The target is the phage gp6-like head-tail connector protein from the Terrabacteria group.

Target sequence: MSENMLEIVKKALLIPVTENYADEELLIHIASCRQLLITTGVPREVAESNSDPLVKALIIIFVKTNFGFKSDGTVRELPKSFDVLLRQLCLVPLASEVHGAPHE

Starting nanobody, numbered sequentially along the chain: QVQLVESGGGMVQPGGSLRLSCAASGFTFKTIFSSWVRRAPGKGPEWVSDILVASGSTWYADSVKGRFTISRDNAKNTLYLQMNSLKPEDTALYYCARRTLRKGGPRVHWGQGTQVTVSS

In silico complex, binder last:
């Protein structure tokens, strides 16, 4: 049976799968991250994957950054590692993709 | 149909500066990343810089870090490369590229290039 993204995220947060107290908030963050990927230009079928390792990592970072209440009122920001992983999801090595280069 | 037009190249002395532009037209898909790549005479393509258009995050090759700055103007759909402290080794044809991930594989859109020549 395929593991869904909510279960994956709960495991990353050390929340037992049987504990449902955070489910509504976690689902909102999962959906927000997928929409951010789509808005950035990731194809919907990739952004909606539950099995792609980079999509999983991006969602986990996004949820860990945004989940929960900050008692000190500070605004959390996504780490630079989020943009690095997003770049890896979206790019292939440029040099290997050059067709018809004027050299041989 | 996407077209990319580079401009701003020319001849400068070592230590000089140039600002390259890359104007895009006919674009119908979001671009995830934009890049500058250069090709020196007799050599293969060398990656210079990337920008993630949405966040403004930037990456540079070690050979240009600290001297070149990539930027964009999203309203004009234009990418820039500010090149300072130019060296003869920077002599090359400079291309901009926009990359999209498409169903069935990655796609790269290339411009025709603008020549930069650094010599005394």
């Amino acid at each position: 049976m395929s593991e869904n993204m909510l279960e994956i995220v709960k495991k990353a947060l050390l929340i037992p799968v049987t504990e449902n107290y955070a489910d509504e908030e976690l689902l909102i963050h999962i959906a927000s991250c997928r929409q951010l990927l789509i808005t950035t230009g990731v194809p919907r079928e990739v952004a909606e994957s539950n099995s792609d390792p980079l999509v999983k990592a991006l969602i986990i970072i996004f949820v860990k950054t945004n989940f929960g209440f900050k008692s000190d009122g500070t605004v959390r920001e996504l780490p630079k590692s989020f943009d690095v992983l997003l770049r890896q999801l979206c790019l292939v090595p440029l040099a290997s993709e050059v067709h018809g280069a004027p050299h041989e | 149909q996407v077209q990319l037009v580079e401009s701003g190249g020319g001849m400068v002395q070592p230590g000089g500066s140039l600002r390259l532009s890359c104007a895009a037209s006919g674009f119908t898909f979001k671009t995830i990343f934009s890049s500058w790549v250069r090709r020196a005479p007799g050599k293969g393509p060398e990656w210079v810089s990337d920008i993630l258009v949405a966040s403004g995050s930037t990456w540079y090759a070690d050979s240009v870090k600290g001297r070149f700055t990539i930027s964009r103007d999203n309203a004009k759909n234009t990418l820039y490369l500010q090149m300072n402290s130019l060296k003869p080794e920077d002599t090359a044809l400079y291309y901009c590229a926009r990359r999209t991930l498409r169903k069935g594989g990655p796609r790269v859109h290339w411009g025709q290039g603008t020549q930069v020549t650094v010599s005394s």

All structures and binding outcomes described here are computational predictions, and none has been measured.

W59S, in CDR2 of the nanobody, is predicted to impair binding. In the parent, the tryptophan lies against target K80, D83 and R87, whereas the serine variant cannot be placed reliably on the target. The broad indole ring probably covers the aliphatic parts of these charged side chains in a way that serine cannot.

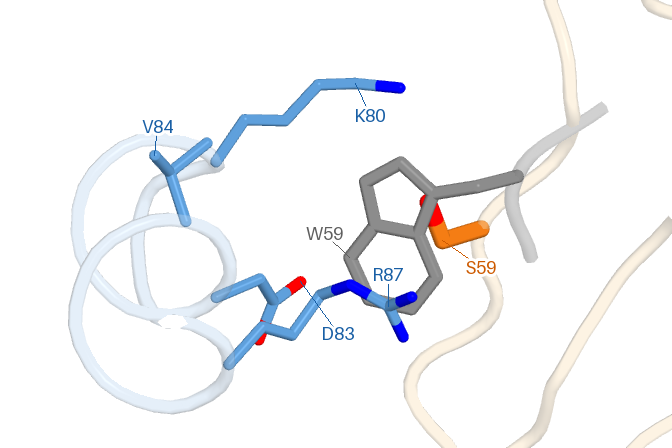
W59S beside target K80, D83, V84 and R87, with the old side chain in gray, the new one in orange and target residues in blue. Here and below, any dashes link polar atoms that lie close in one sampled model; the text goes by what most predictions agree on, which may be fewer bonds.

V53L/L101Y/P106A, spanning CDR2 and CDR3, leaves predicted binding essentially unchanged, and the parent is retained. Binder position 53 makes no consistent contact with either side chain. Y101 keeps the leucine's contact with target P43 and extends to V46 and L89, while binder A106 grazes target L91, where the proline had no steady partner. Binder K30 also gains target G41, but binder F33 loses target L91, so gains and losses may cancel.

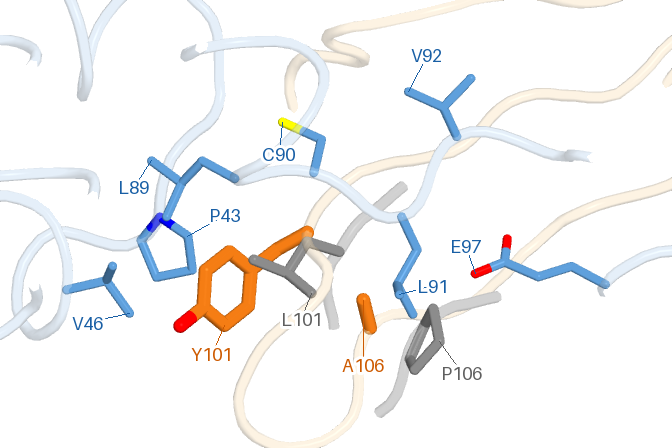
L101Y and P106A with target P43, V46, L89 and L91.

With W59E, the nanobody is predicted to bind more weakly. The tryptophan's packing against target K80, D83 and R87 gives way to an uncertain binding mode. Although glutamate could in principle pair with the lysine or arginine, charge appears to be a poor substitute for the ring, and target D83 may repel it.

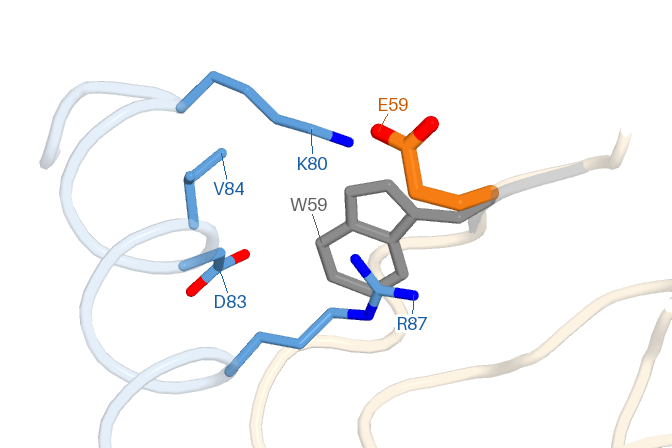
W59E superimposed on the parent's pose, near target K80, D83, V84 and R87.

The CDR3 mutation R99L is predicted to impair binding. The parent's arginine rests against target L91 and forms a hydrogen bond to the backbone of target V92. A leucine side chain cannot supply that bond, which may contribute to the lack of a well-defined complex.

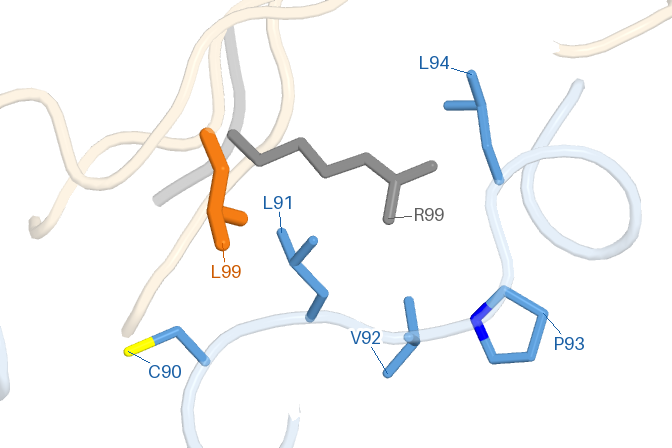
R99L superimposed on the parent's pose, near target L91 and V92.

Weaker binding is predicted for W59N. No dependable arrangement replaces the tryptophan's contacts with target K80, D83 and R87. Serine, glutamate and asparagine are all smaller and more polar than tryptophan, so their shared outcome suggests that this site needs a large, mostly nonpolar surface.

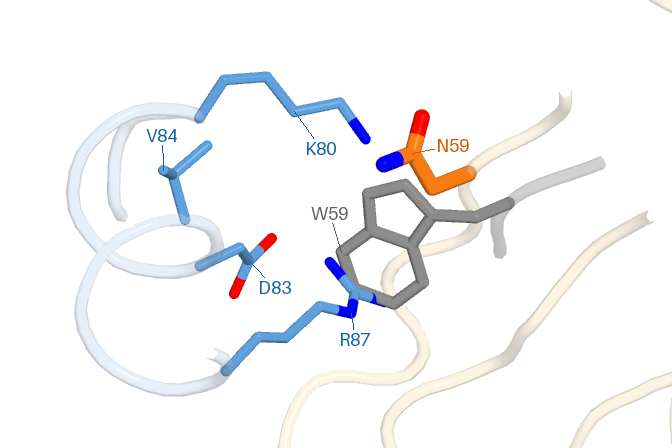
W59N with target K80, D83, V84 and R87.

R102E, a charge reversal in CDR3, is predicted to improve binding greatly, and this variant becomes the parent. The arginine has no persistent target contact, and the glutamate only brushes target P43. Elsewhere, binder K30 settles against target T40 and G41, binder P106 meets target C90, and binder R99 loses its packing against target L91. The glutamate's own contact does not explain so large an effect, which may instead reflect a change in how the loops sit.

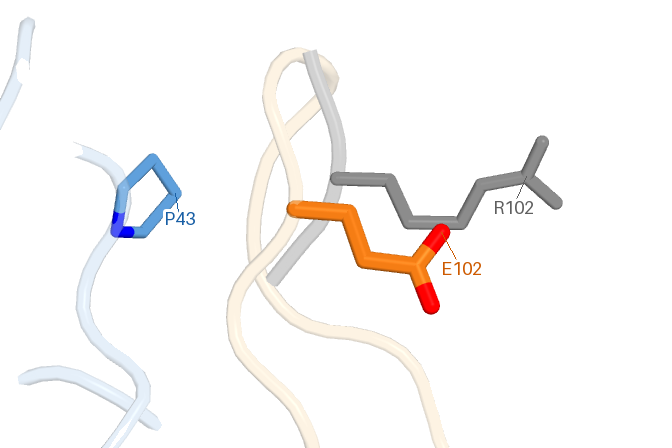
R102E beside target P43.

The CDR2 variant D50Y is predicted to bind much more weakly than this new parent. The aspartate lies against target R87 and forms a salt bridge with it, whereas the tyrosine contacts target V92 and P93 in a different binding orientation. Losing the charge pair while adding a bulky ring plausibly disfavors the original arrangement.

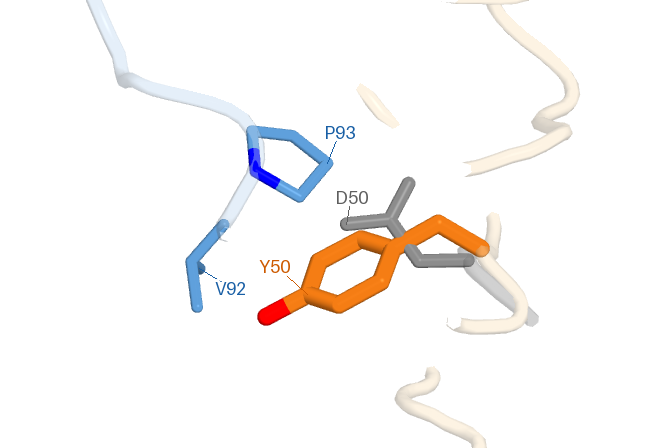
D50Y near target V92 and P93, with the parent superimposed on the variant's pose.

I32Q/S55P/L101F alters every CDR and is predicted to impair binding severely. In the parent, I32 contacts target G41, L86 and C90, binder S55 hydrogen-bonds to target D83, and binder L101 sits against target V42, P43 and L89. The variant's placement is unresolved. Glutamine adds polarity, proline removes a hydroxyl and phenylalanine adds bulk, but their effects cannot be separated.

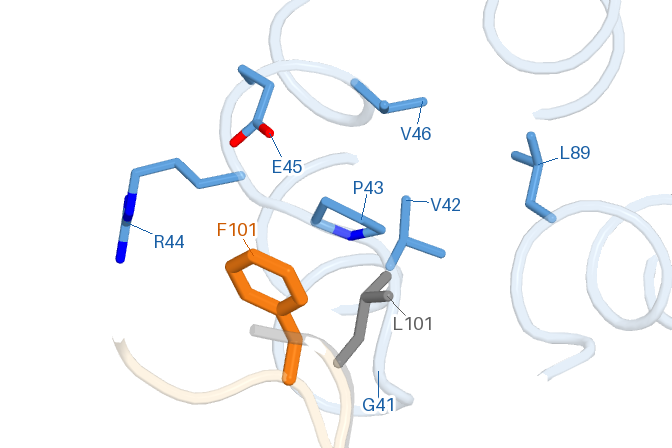
L101F with surrounding target residues, including V42, P43 and L89.

V108I, in CDR3, is predicted to improve binding and is carried forward. The valine contacts target E97, while the isoleucine lies against target V92. The slightly longer side chain thus trades a charged neighbor for a hydrophobic one, which probably suits it better.

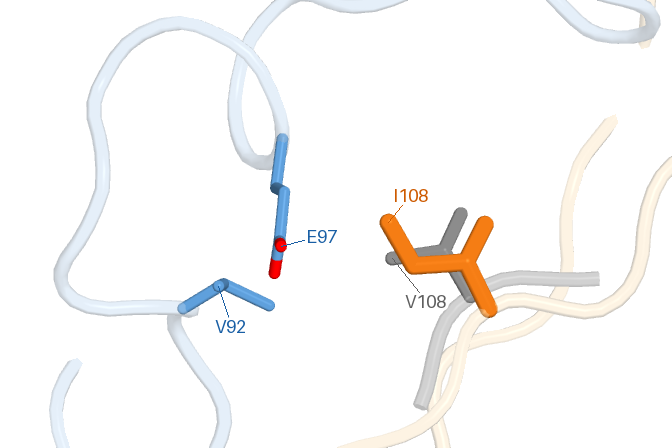
V108I with target V92 and E97.

Much weaker binding is predicted for T31L/D50E/L101H, which changes each CDR. Binder E50 preserves the salt bridge to target R87. Where T31 only skims target T40, L31 forms a backbone hydrogen bond to it and contacts target L36. At binder position 101, contacts with target P43 and L89 give way to packing against I38 and G41 and a hydrogen bond to the I38 backbone. The nanobody shifts: its F33 gains target L86, but its K30 and I32 lose target G41, and I32 also loses target C90. The new contacts apparently fail to compensate, although no single mutation can be blamed.

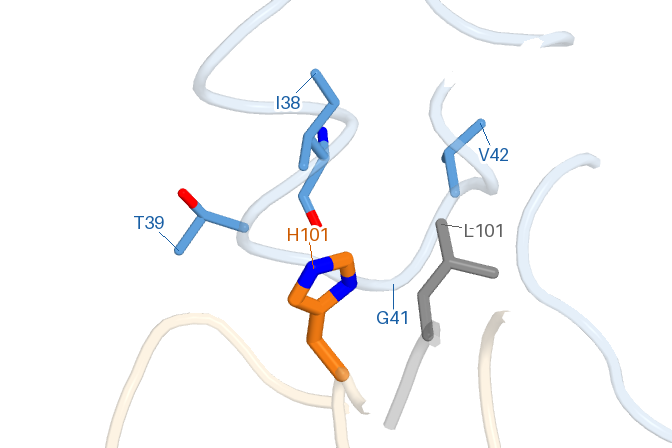
L101H near target I38, T39, G41 and V42, with the parent superimposed on the variant's pose.

R99I is predicted to impair binding strongly. In the current parent this CDR3 arginine makes only marginal contact with target L91, yet the isoleucine variant has no reliable binding mode. Direct contacts do not account for this. Since leucine is also unfavorable here, the arginine may help to maintain the loop's conformation.

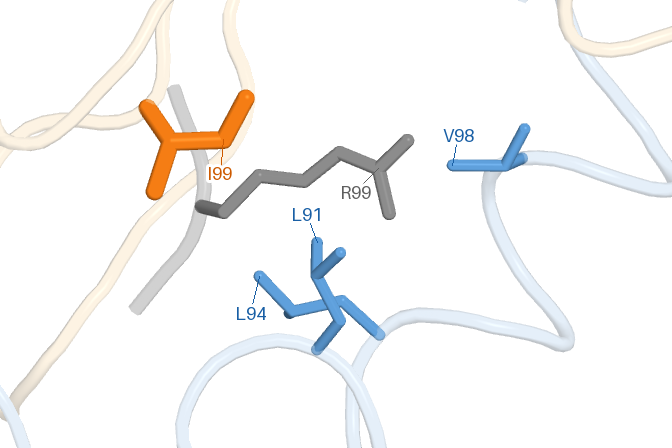
R99I with target L91, L94 and V98.

The variant K30S/F33K/L101I, mutated in CDR1 and CDR3, is predicted to bind far more weakly. The parent uses K30 against target T40 and G41, F33 against target R87 and C90, and L101 against target P43 and L89. None of these contacts can be assigned with confidence in the variant. A lysine near target R87 could be repelled, but the shorter serine or the β-branched isoleucine may also contribute.

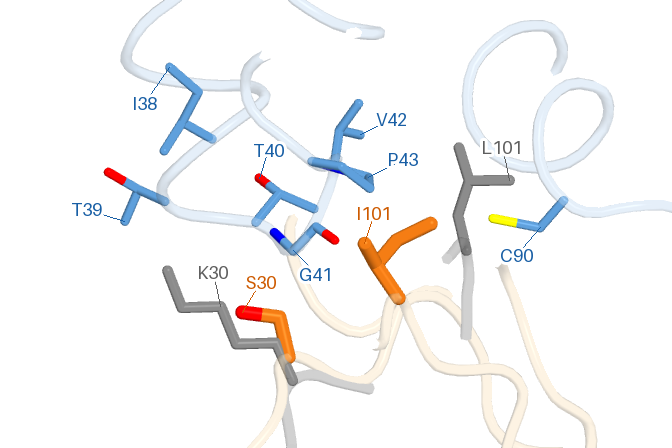
L101I and K30S superimposed on the parent's pose, near target T40, G41 and P43.

F33I/A54S/G104S, with a mutation in each CDR, is predicted to bind more tightly and becomes the parent. Binder I33 keeps the phenylalanine's contact with target R87 but not with C90. Binder S54 rests against target T40, which the alanine scarcely reaches, and binder position 104 has no stable contact before or after. Closer packing at T40 is a possible explanation, although none of the mutations is tested alone.

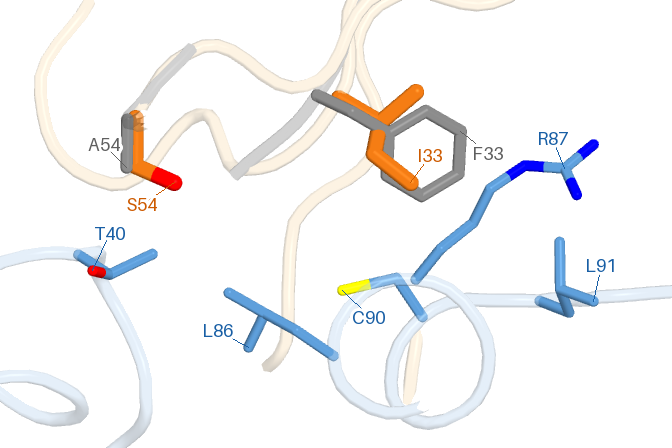
F33I and A54S with target T40, R87 and C90.

In CDR2, L52K is predicted to impair binding markedly. The leucine fits against target D83 and L86, and the lysine variant yields no convincing complex. Despite the nearby aspartate, the site seems to favor a hydrophobic side chain, perhaps because burying a charge beside L86 is costly.

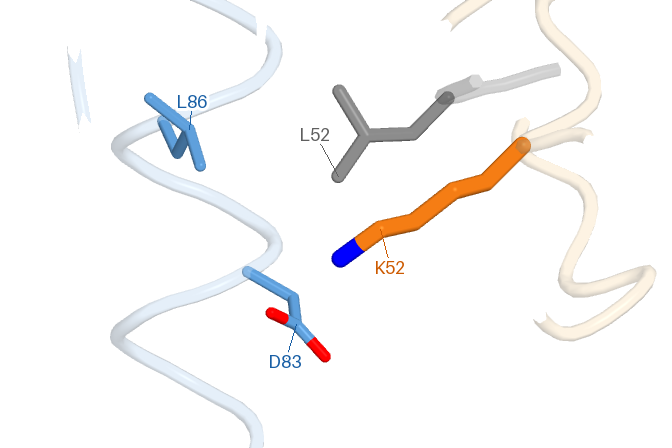
L52K with target D83 and L86.

For T31N/S55A/L101P, the prediction is much weaker binding. The parent's T31 lightly touches target T40, its S55 hydrogen-bonds to target D83, and its L101 nestles against target V42, P43 and L89. How the variant would sit is unclear. Alanine cannot make the serine's side-chain hydrogen bond, and proline both shortens the hydrophobic reach and constrains CDR3, so more than one cause is plausible.

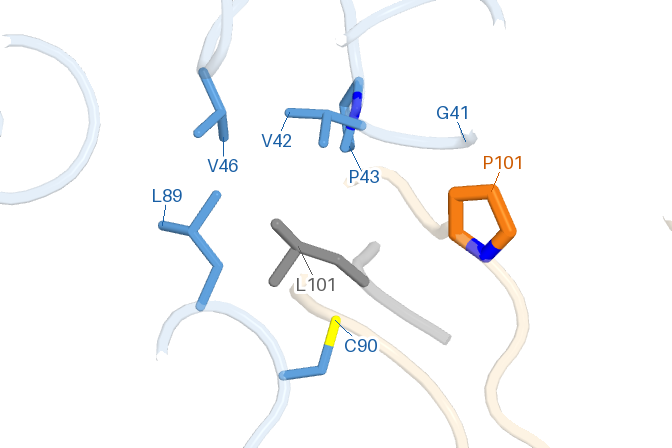
L101P superimposed on the parent's pose, near target V42, P43 and L89.

T31Y/L52H/R107Y is predicted to impair binding greatly. It replaces the threonine that skims target T40, the leucine against target D83 and L86, and a CDR3 arginine that forms a salt bridge with target E97 and a hydrogen bond to target H99. The variant cannot be positioned with confidence. Loss of the charge pair or of the leucine's packing could be responsible, and the added bulk in CDR1 cannot be excluded.

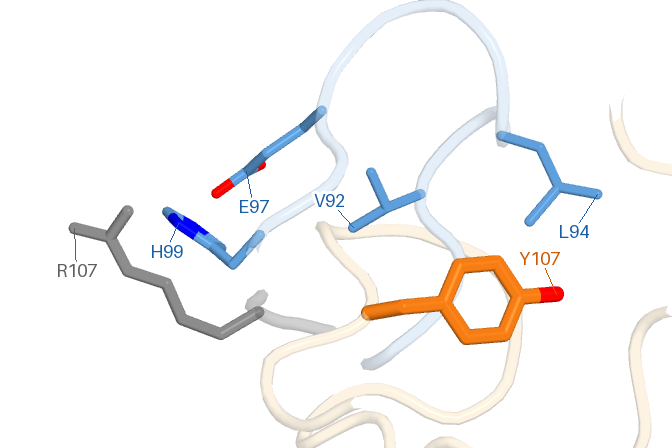
R107Y superimposed on the parent's pose, near target V92, L94, E97 and H99.

The best design overall carries F33I/A54S/R102E/G104S/V108I. It is predicted to bind much more tightly than the starting nanobody, with moderate confidence in the modelled interface.

Final sequence: QVQLVESGGGMVQPGGSLRLSCAASGFTFKTIISSWVRRAPGKGPEWVSDILVSSGSTWYADSVKGRFTISRDNAKNTLYLQMNSLKPEDTALYYCARRTLEKSGPRIHWGQGTQVTVSS

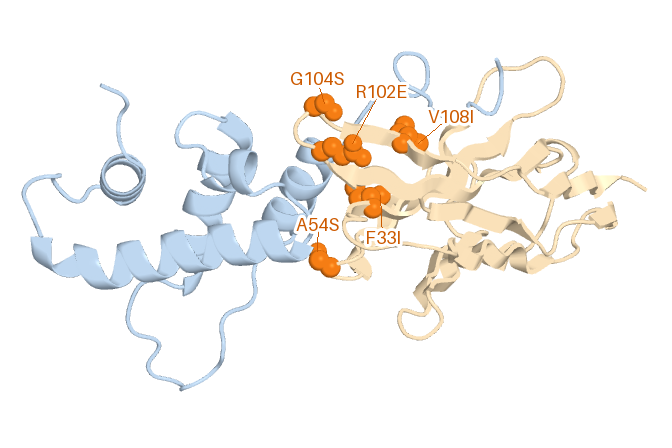
The final complex, with the target in pale blue, the nanobody in pale orange and side chains that differ from the start as orange spheres.

Taken together, the predictions favor a binder whose CDR2 complements the helical target surface from K80 to R87. This calls for a broad aromatic ring at binder position 59, a hydrophobic side chain at 52, an aspartate at 50 to pair with target R87, and serines at 55 and 57 to hydrogen-bond to target D83. Nearby, binder K30, I32 and S54 cover the region of target T40 and G41, and binder position 33 accommodates a nonpolar residue against target R87, although these positions are varied only in combination.

In CDR3, the favored residues are L101 against target V42, P43 and L89, R107 paired with target E97, and I108 against target V92, with only the last of these tested alone. Arginine at binder position 99 and glutamate at 102 are also preferred despite little direct contact. Framework residues V37, P45, Y95 and W110, which are never varied, add nonpolar and aromatic surface against target L94 and G100 to P102. The predictions argue against smaller polar residues at binder position 59, lysine at 52, tyrosine at 50 and branched aliphatic residues at 99, and, more tentatively, against removing the polar contacts of S55 and R107.